Target: acyl carrier protein from Nitrospirillum, MDDIPARIRRIVVRQLGVPEDALSNDMSFVDDLGADSLDAMEMVLAFEGEFGCPISDEAIRKMITVRDAASYIAANQ
Starting binder, a nanobody: QVQLQESGGGLVQPGGSLRLSCAASGRTSGGYLRSWFRQAPGKEREFVATATGRAGRLFYADSVQGRFTVSRDNAKNTVYLQMNSLKPEDTAVYYCAIFEKISRGTYADYWGQGTQVTVSS

Predicted complex (target, then binder):
């Protein structure tokens, strides 16, 4: 089984320096995890590279939480 | 550097309560996560609770949900863990941690030395 949520969480851990076991899927990248705009773009590039899935600017704006990212990727595989 | 000092641990009977404190000293930008972890003898360290940075939202491990409350006092640069309805399985050394953004793409974690909580009849 492809564990998309786990792979997304590992990218978030790497990109934002948050420990995986302290990371909740309901955390907001900006408000909870402190991502700025460059953090967000680097993270989106990492998602695209990991999953081979282009992520439009409109999709990025709707990608507020870790869960949102996982849902988007799952729907676009 | 940031130094963390936990306090408030001790011996308590099942059903009792304790309040842990974690005071941070040194330079800090407030951290984006202020978290509690614990480690029981013979077990790996596990997440307990966190208070997030700007939004101040609270997240808990399932095993403590409804019994423990994390809170912050930014003026004192202190995070608290209120532990109610304590059980023997809560026995552990409790650690405070701060996860902080140093600069773009660079992050740091700071850990306290731990405080022992023992729940025993």
């Amino acid at each position: 089984m492809d564990d998309i949520p786990a792979r997304i969480r590992r990218i978030v851990v790497r990109q934002l320096g948050v420990p995986e076991d302290a990371l909740s899927n309901d955390m907001s990248f900006v408000d909870d995890l402190g991502a700025d705009s460059l953090d967000a773009m680097e993270m989106v590039l990492a998602f695209e590279g990991e999953f081979g899935c282009p992520i439009s600017d409109e999709a990025i704006r709707k990608m507020i939480t870790v869960r949102d990212a996982a849902s988007y990727i799952a729907a676009n595989q | 550097q940031v130094q963390l000092q936990e306090s408030g641990g001790g011996l308590v009977q099942p059903g009792g309560s304790l309040r842990l404190s974690c005071a941070a000293s040194g330079r800090t930008s407030g951290g984006y996560l202020r978290s509690w972890f614990r480690q029981a003898p013979g077990k790996e360290r596990e997440f307990v609770a966190t208070a997030t940075g700007r939004a101040g939202r609270l997240f808990y491990a399932d095993s403590v949900q409804g019994r423990f409350t994390v809170s912050r006092d930014n003026a004192k640069n202190t995070v608290y863990l209120q532990m109610n309805s304590l059980k023997p399985e809560d026995t552990a050394v409790y650690y405070c941690a701060i996860f902080e953004k140093i600069s773009r793409g660079t992050y740091a974690d700071y850990w306290g030395q731990g405080t022992q909580v023992t729940v025993s009849s």
The complexes described here are models, and every verdict on binding comes from a computed estimate of the interface, not from a measurement.

The first mutant was S35K/G53A/G105R, numbering the nanobody sequentially along its chain. In the starting design, S35 in CDR1 only grazed the target's A22, G53 in CDR2 only grazed its D32, and G105 in CDR3 had no lasting contact. Taken together, these edits appeared to disfavor binding, and by a wide margin in the prediction. The starting design stayed the current lead. The model gave no trustworthy placement for the new side chains, so there are no contacts to read. One possible reason is that K35 put a long, charged side chain where a small one had sat beside an alanine, but the three edits were not separated.

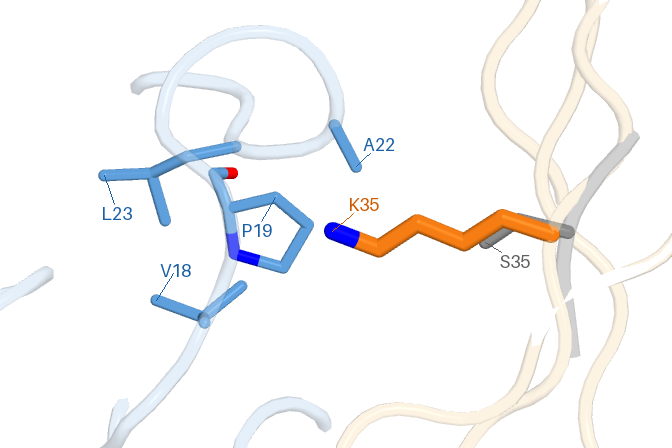
Close-up of S35K, the variant laid onto the earlier design's pose, with the old side chain in gray, the new one in orange and target residues V18, P19, A22 and L23 in blue. In every panel, a dashed line is a polar contact in that particular model; the text goes by what most predictions agree on, which may be fewer bonds.

The next mutant, R57K/Y107D, was built on the same lead. R57 in CDR2 formed a salt bridge with the target's D32 and a side-chain hydrogen bond to the backbone of D26. Y107 in CDR3 lay against L16 and G17 and hydrogen-bonded to the backbone of Q15. A binder carrying both edits was predicted to lose affinity for the target, and a great deal of it. The current lead was unchanged. Again the modelled pose was too uncertain to interpret. Lysine keeps the positive charge of arginine, whereas aspartate replaces an aromatic ring with a small, negatively charged group, so Y107D may have been the more damaging edit, though this pair cannot prove it.

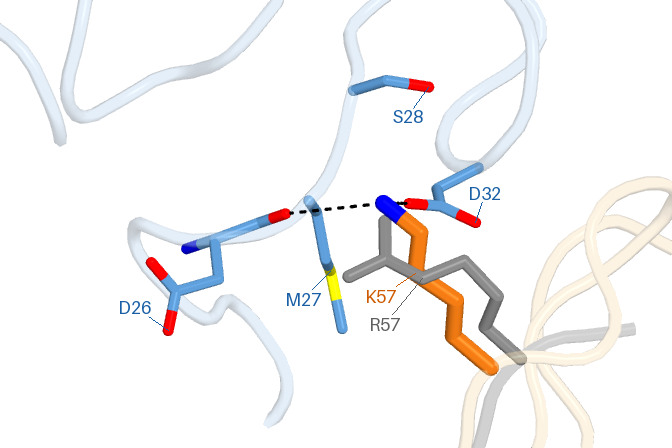
Close-up of R57K, with target residues D26, M27, S28 and D32.

T28I/A108Y/Y107W came next. Binder residues T28 in CDR1 and A108 in CDR3 had no steady contact with the target, while Y107 made the contacts just described. Introducing the three edits into the binder was predicted to lower its affinity for the target, a plain drop but not a collapse, and the lead stayed as it was. W107 reached more of the target than tyrosine had, touching G17, V18, P19 and L33, while I28 and Y108 still touched nothing steadily. The pose shifted, however, and the binder's F47 lost D21 and A22 while its T52 lost a hydrogen bond to D32. The wider contact at 107 does not explain the drop, and the trial does not show which edit caused it.

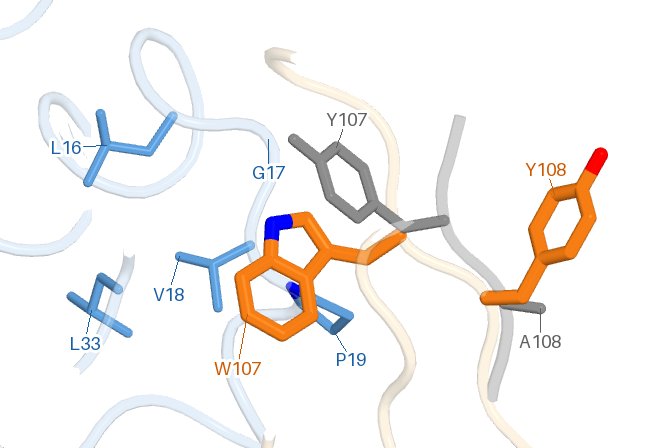
Close-up of Y107W and A108Y, the old binder laid onto the new pose, with target residues L16, G17, V18, P19 and L33.

The following mutant was F59W/Y107L. F59 in CDR2 rested against the target's S24, D26, M27 and D32, and Y107 was again the residue bonded to the backbone of Q15. It was the F59W/Y107L variant whose binding was assessed here, and that binding was predicted to be weaker than the current lead's, so the lead held its place. W59 kept S24, D26 and M27 but lost D32. L107 touched only G17, and the hydrogen bond to Q15 was gone, as expected of a side chain with no polar group. Either edit, or both, could account for the loss.

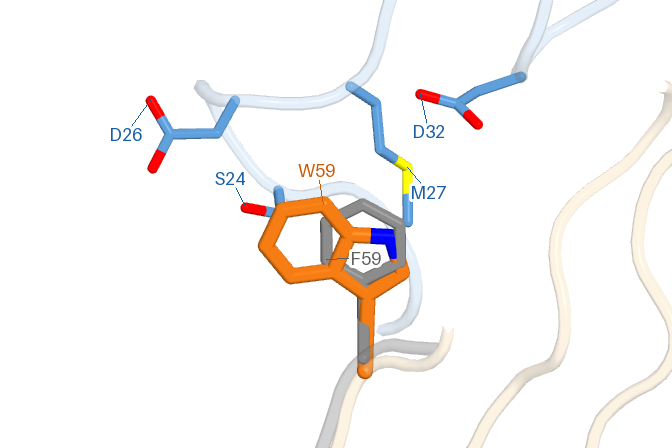
Close-up of F59W, with target residues S24, D26, M27 and D32.

Y32N/Y107W paired an edit in CDR1 with a second look at tryptophan in CDR3. Y32 touched the target's L33 and hydrogen-bonded to the backbone of L16 and G17; Y107 had its usual contacts with Q15, L16 and G17. With both edits applied, binding to the target was presumably enhanced, a clear predicted gain, and this mutant became the current lead. N32 made no steady contact. W107 lay against G17, V18, P19 and L33 and hydrogen-bonded to the backbone of L16. Elsewhere, the binder's F99 gained D21 and A22 and T50 gained M27, while F47 lost D21 and A22 and K101 lost its salt bridge with D36. Tryptophan's large aromatic surface probably suits this largely nonpolar patch, but since the earlier mutant with Y107W fared worse, its benefit may depend on the accompanying edits.

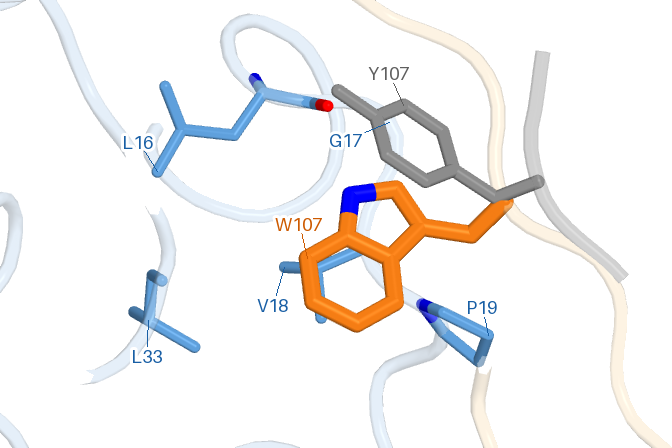
Close-up of Y107W, the old binder laid onto the new pose, with target residues L16, G17, V18, P19 and L33.

On this new lead, the next mutant was A55T/G105R/W107M. A55 in CDR2 grazed the target's D31 and D32, G105 grazed L16 and G17, and W107 held the patch just described. Taken together, the edits appeared to strongly disfavor binding in the prediction, and the lead was kept. T55 touched D31 and hydrogen-bonded to D32, and R105 lay against Q15 and formed a salt bridge with E42. M107 kept G17, V18 and L33 but lost P19 and the bond to L16. The added polar contacts evidently did not make up for whatever was lost; methionine's lack of an aromatic ring is a plausible part of it.

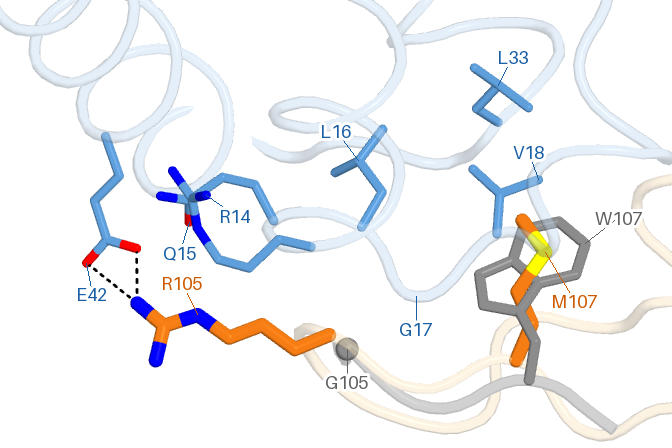
Close-up of W107M and G105R, with target residues R14, Q15, L16, G17, V18, L33 and E42.

A55H/G105L/W107I edited the same three positions, with the same starting contacts. A binder carrying these edits was predicted to suffer a large fall in affinity for the target, and the current lead remained. H55 touched D31, L105 had no steady contact, and I107 reached only L16 and G17. The binder's F47 regained D21 and A22, but its F99 lost D21 and its T50 lost M27. Isoleucine is nonpolar but much smaller than tryptophan, which fits the shrunken contact at 107, although the other two edits may have contributed.

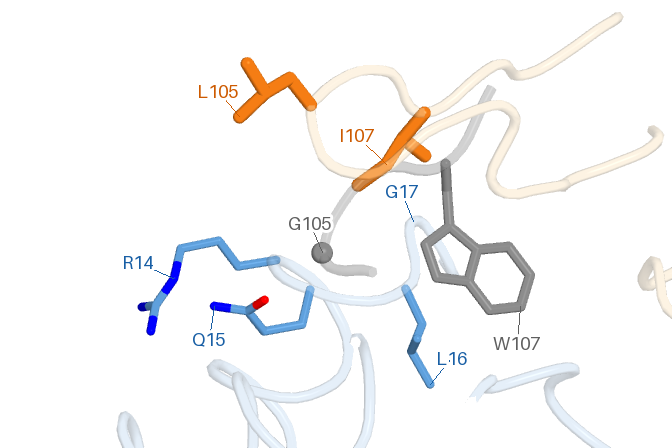
Close-up of W107I and G105L, the old binder laid onto the new pose, with target residues R14, Q15, L16 and G17.

G30S/A55T left W107 alone. G30 in CDR1 made no steady contact with the target, and A55 still only grazed D31 and D32. Introducing both edits into the binder was predicted to leave its affinity for the target about the same, so the lead was not replaced. S30 made no steady contact either. T55 touched D31 and hydrogen-bonded to D32, yet those contacts brought no predicted gain, and the model does not show why.

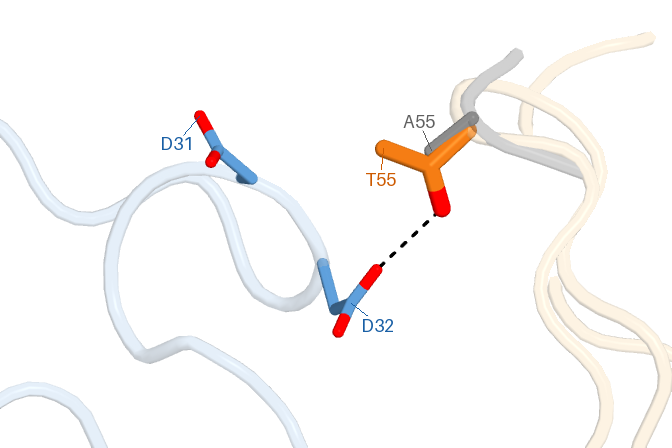
Close-up of A55T, with target residues D31 and D32.

L33I/W107M followed. The binder's own L33, in CDR1, sat against the target's M27, and W107 held G17, V18, P19 and the target's L33. It was the L33I/W107M variant whose binding was assessed here, and that binding was predicted to be far weaker than the current lead's. The lead stood. I33 lost M27 and merely brushed V18, D32 and L33 on the target. M107 kept only G17 and V18, and F99 lost D21. Both edits cost nonpolar contact, so the fall cannot be assigned to one of them.

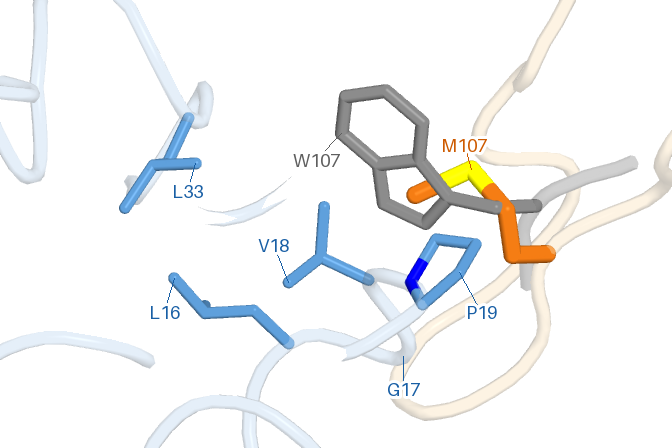
Close-up of W107M, with target residues L16, G17, V18, P19 and L33.

The next mutant, T52N/A55T/R57S, changed three CDR2 residues. T52 touched the target's D32, A55 grazed D31 and D32, and R57 formed a salt bridge with D32 and a side-chain hydrogen bond to the backbone of D26. With these edits applied, binding to the target was presumably enhanced, by a clear margin, and the mutant became the current lead. N52 hydrogen-bonded to D32, T55 touched D31, and S57 scarcely met D32. Losing R57's salt bridge would not by itself suggest a gain. N52's new bond to D32 may have helped, but the contacts do not fully explain the result.

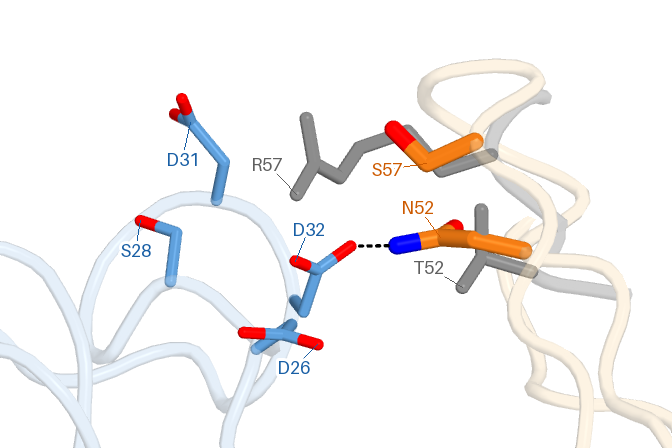
Close-up of R57S and T52N, with target residues D26, S28, D31 and D32.

L33A/T55A was tried on that lead, in which the binder's L33 touched M27 and T55 touched D31. Taken together, the two edits appeared to disfavor binding, with a large predicted loss, and the lead was retained. No reliable pose emerged to show the new contacts. Alanine offers much less nonpolar surface than leucine, so L33A is a reasonable suspect, but T55A was changed alongside it.

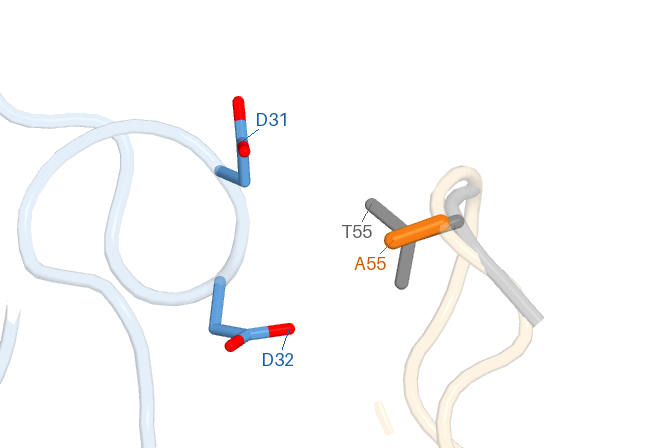
Close-up of T55A, the variant laid onto the earlier design's pose, with target residues D31 and D32.

L33H/F59Y/D109V came next. The binder's L33 touched M27, F59 lay against D26, M27 and D32, and D109 in CDR3 had no steady contact. A binder carrying all three was predicted to bind the target with far lower affinity, and the lead did not change. H33 left M27 for D32, hydrogen-bonding to its backbone. Y59 kept all of phenylalanine's contacts and added a hydrogen bond to D32, while V109 touched P19. The binder's R54 formed a salt bridge with D31, and T55 lost its contact there. Most of these changes look favorable on paper, so the contacts explain little; swapping nonpolar leucine for polar histidine is one possible cause.

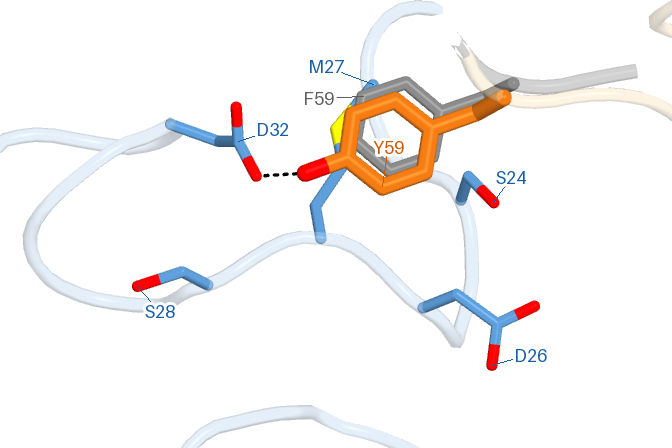
Close-up of F59Y, with target residues S24, D26, M27, S28 and D32.

L33D/D109I changed two of those positions again, with the same starting contacts. Introducing the edits into the binder was predicted to lower its affinity for the target, plainly, and the lead carried on. The binder adopted a different pose: D33 touched and hydrogen-bonded to the target's S37, and I109 lay against M41, V44 and I60. A negative charge in place of leucine probably fits poorly beside this acidic surface, though D109I could also have contributed to the change of pose.

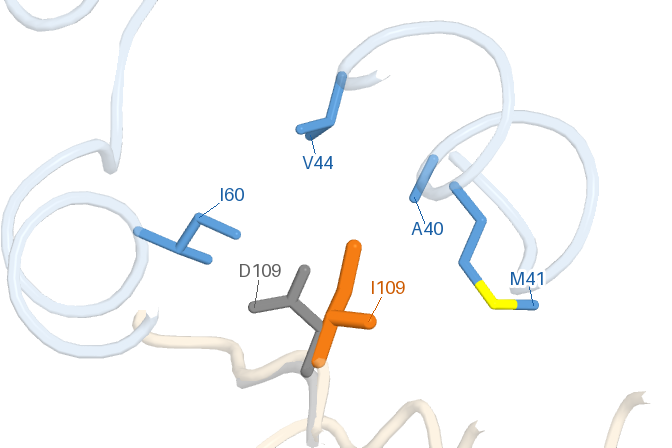
Close-up of D109I, the old binder laid onto the new pose, with target residues A40, M41, V44 and I60.

R54K/F59Q was the next mutant. R54 in CDR2 touched D31 and hydrogen-bonded to its backbone through its side chain, and F59 covered D26, M27 and D32. It was the R54K/F59Q variant whose binding was assessed here, and that binding was predicted to be weaker than the current lead's, so the lead was kept. K54 had no steady contact. Q59 hydrogen-bonded to S24 and to the backbone of D26 but lost M27 and D32. Polar bonds probably did not replace the aromatic ring's broader contact, and the loss of R54 may have added to the deficit.

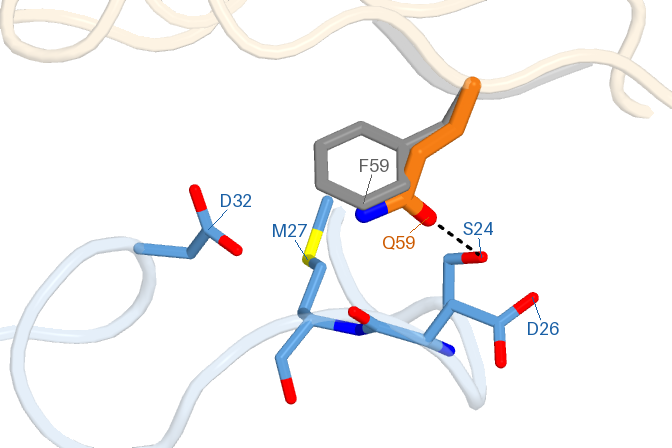
Close-up of F59Q, with target residues S24, D26, M27 and D32.

L33F/T55Y/R104N touched all three regions of the interface. The binder's L33 met M27, T55 met D31, and R104 in CDR3 formed salt bridges with D36, D39 and E42 while also lying against L38. With the edits applied, binding to the target was presumably much reduced, and the lead was left in place. The model was too unsure of the pose for contacts to be read. Asparagine is uncharged and cannot form R104's salt bridges, a likely cost, but the two bulkier aromatic side chains may also have done harm.

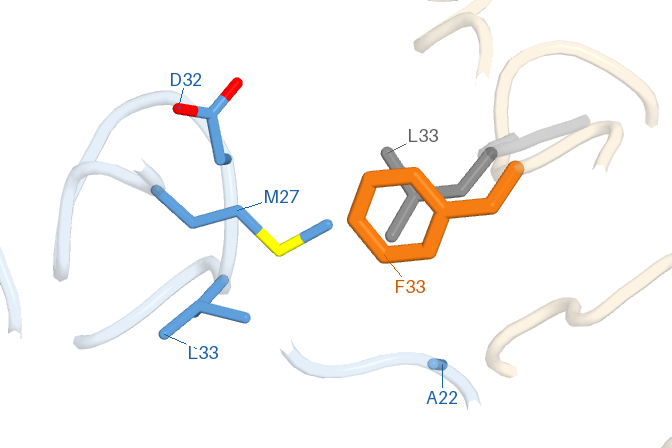
Close-up of L33F, with target residues A22, M27, D32 and L33.

In F59R/W107S, F59 had covered D26, M27 and D32, and W107 had covered G17, V18, P19 and the target's L33. Taken together, the edits appeared to disfavor binding severely in the prediction, and the lead was not displaced. Here too the model offered no dependable pose. The pair removed two aromatic side chains at once, which probably stripped away much of the nonpolar contact.

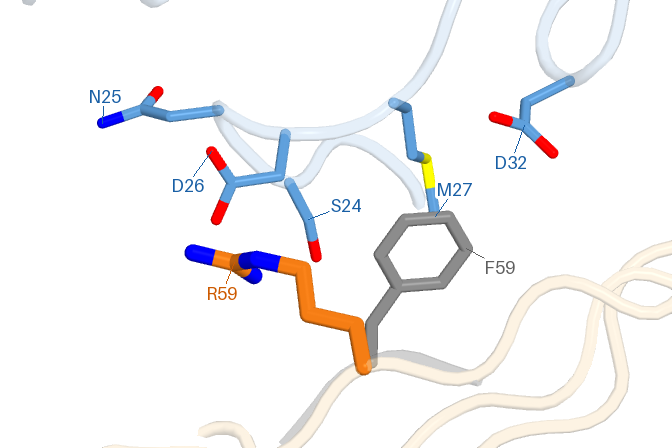
Close-up of F59R, the variant laid onto the earlier design's pose, with target residues S24, N25, D26, M27 and D32.

G31V/E100Q changed two residues, G31 in CDR1 and E100 in CDR3, that had no steady contact with the target. A binder carrying both was predicted to gain affinity for the target, clearly so, and it became the current lead. V31 now touched the target's L33, while Q100 still made no steady contact. N52 gained a hydrogen bond to the backbone of D31, whereas R54 and T55 lost their contacts against that residue. The nonpolar match between valine and leucine is a likely help; E100Q also removed a negative charge from a binder facing an acidic protein, and its share is unknown.

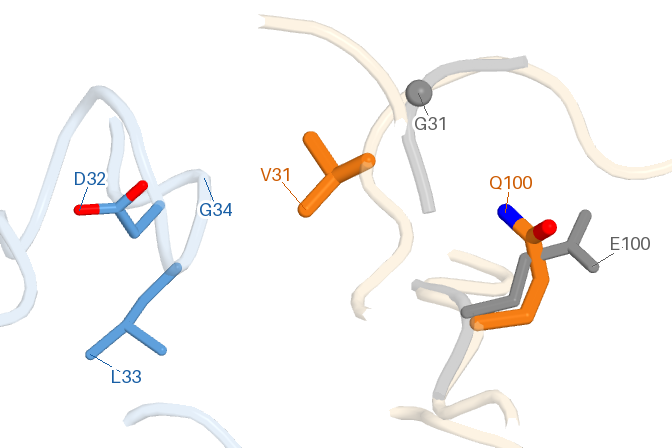
Close-up of G31V and E100Q, the old binder laid onto the new pose, with target residues D32, L33 and G34.

That mutant was the best of the run, with binding predicted to be far stronger than the starting design's. It differs from the start by G31V, Y32N, T52N, A55T, R57S, E100Q and Y107W.

Final design: QVQLQESGGGLVQPGGSLRLSCAASGRTSGVNLRSWFRQAPGKEREFVATANGRTGSLFYADSVQGRFTVSRDNAKNTVYLQMNSLKPEDTAVYYCAIFQKISRGTWADYWGQGTQVTVSS

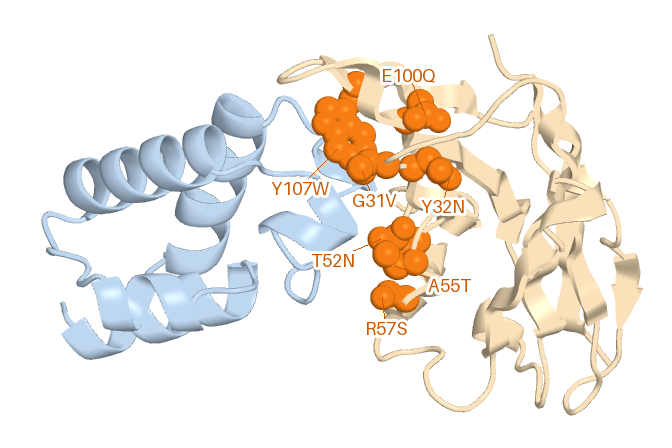
The whole final complex, with the target in pale blue, the binder in pale orange and the side chains that differ from the start as orange spheres.

What this target seems to want is a binder that combines nonpolar contact with well-placed positive charge. The predictions favor tryptophan at binder position 107, against G17, V18, P19 and L33 of the target. Once it was in the lead, every mutant that replaced it, with methionine, isoleucine or serine, fell far behind, though always with other edits present. They also favor keeping phenylalanine at 59, over D26, M27 and D32; tryptophan, tyrosine, glutamine and arginine there all appeared in weaker mutants. Leucine at 33, against M27, looks similarly hard to replace, since isoleucine, alanine, histidine, aspartate and phenylalanine all came with losses. None of these substitutions was tested alone.

The target's acidic residues call for selective polar partners. R104 meets D36, D39 and E42, and the one mutant that neutralized it did badly, in company with two other edits. R54 bonds to the backbone of D31, and the mutant with lysine there was weaker. Yet more charge was not always better: the gain that included R57S gave up a salt bridge, and G105R added one in a mutant that fared far worse. Asparagine at 52, bonding to D31 and D32, belongs to the best design, while threonine at 55 looked neutral when paired only with G30S. A small nonpolar side chain at 31 is favored too, with E100Q sharing the credit.

The predictions advise against trimming the nonpolar side chains at 33, 59 and 107, against placing acidic groups at 33 or 107, and against counting new contacts as proof of better binding. The most useful next step would be to test the grouped edits one at a time.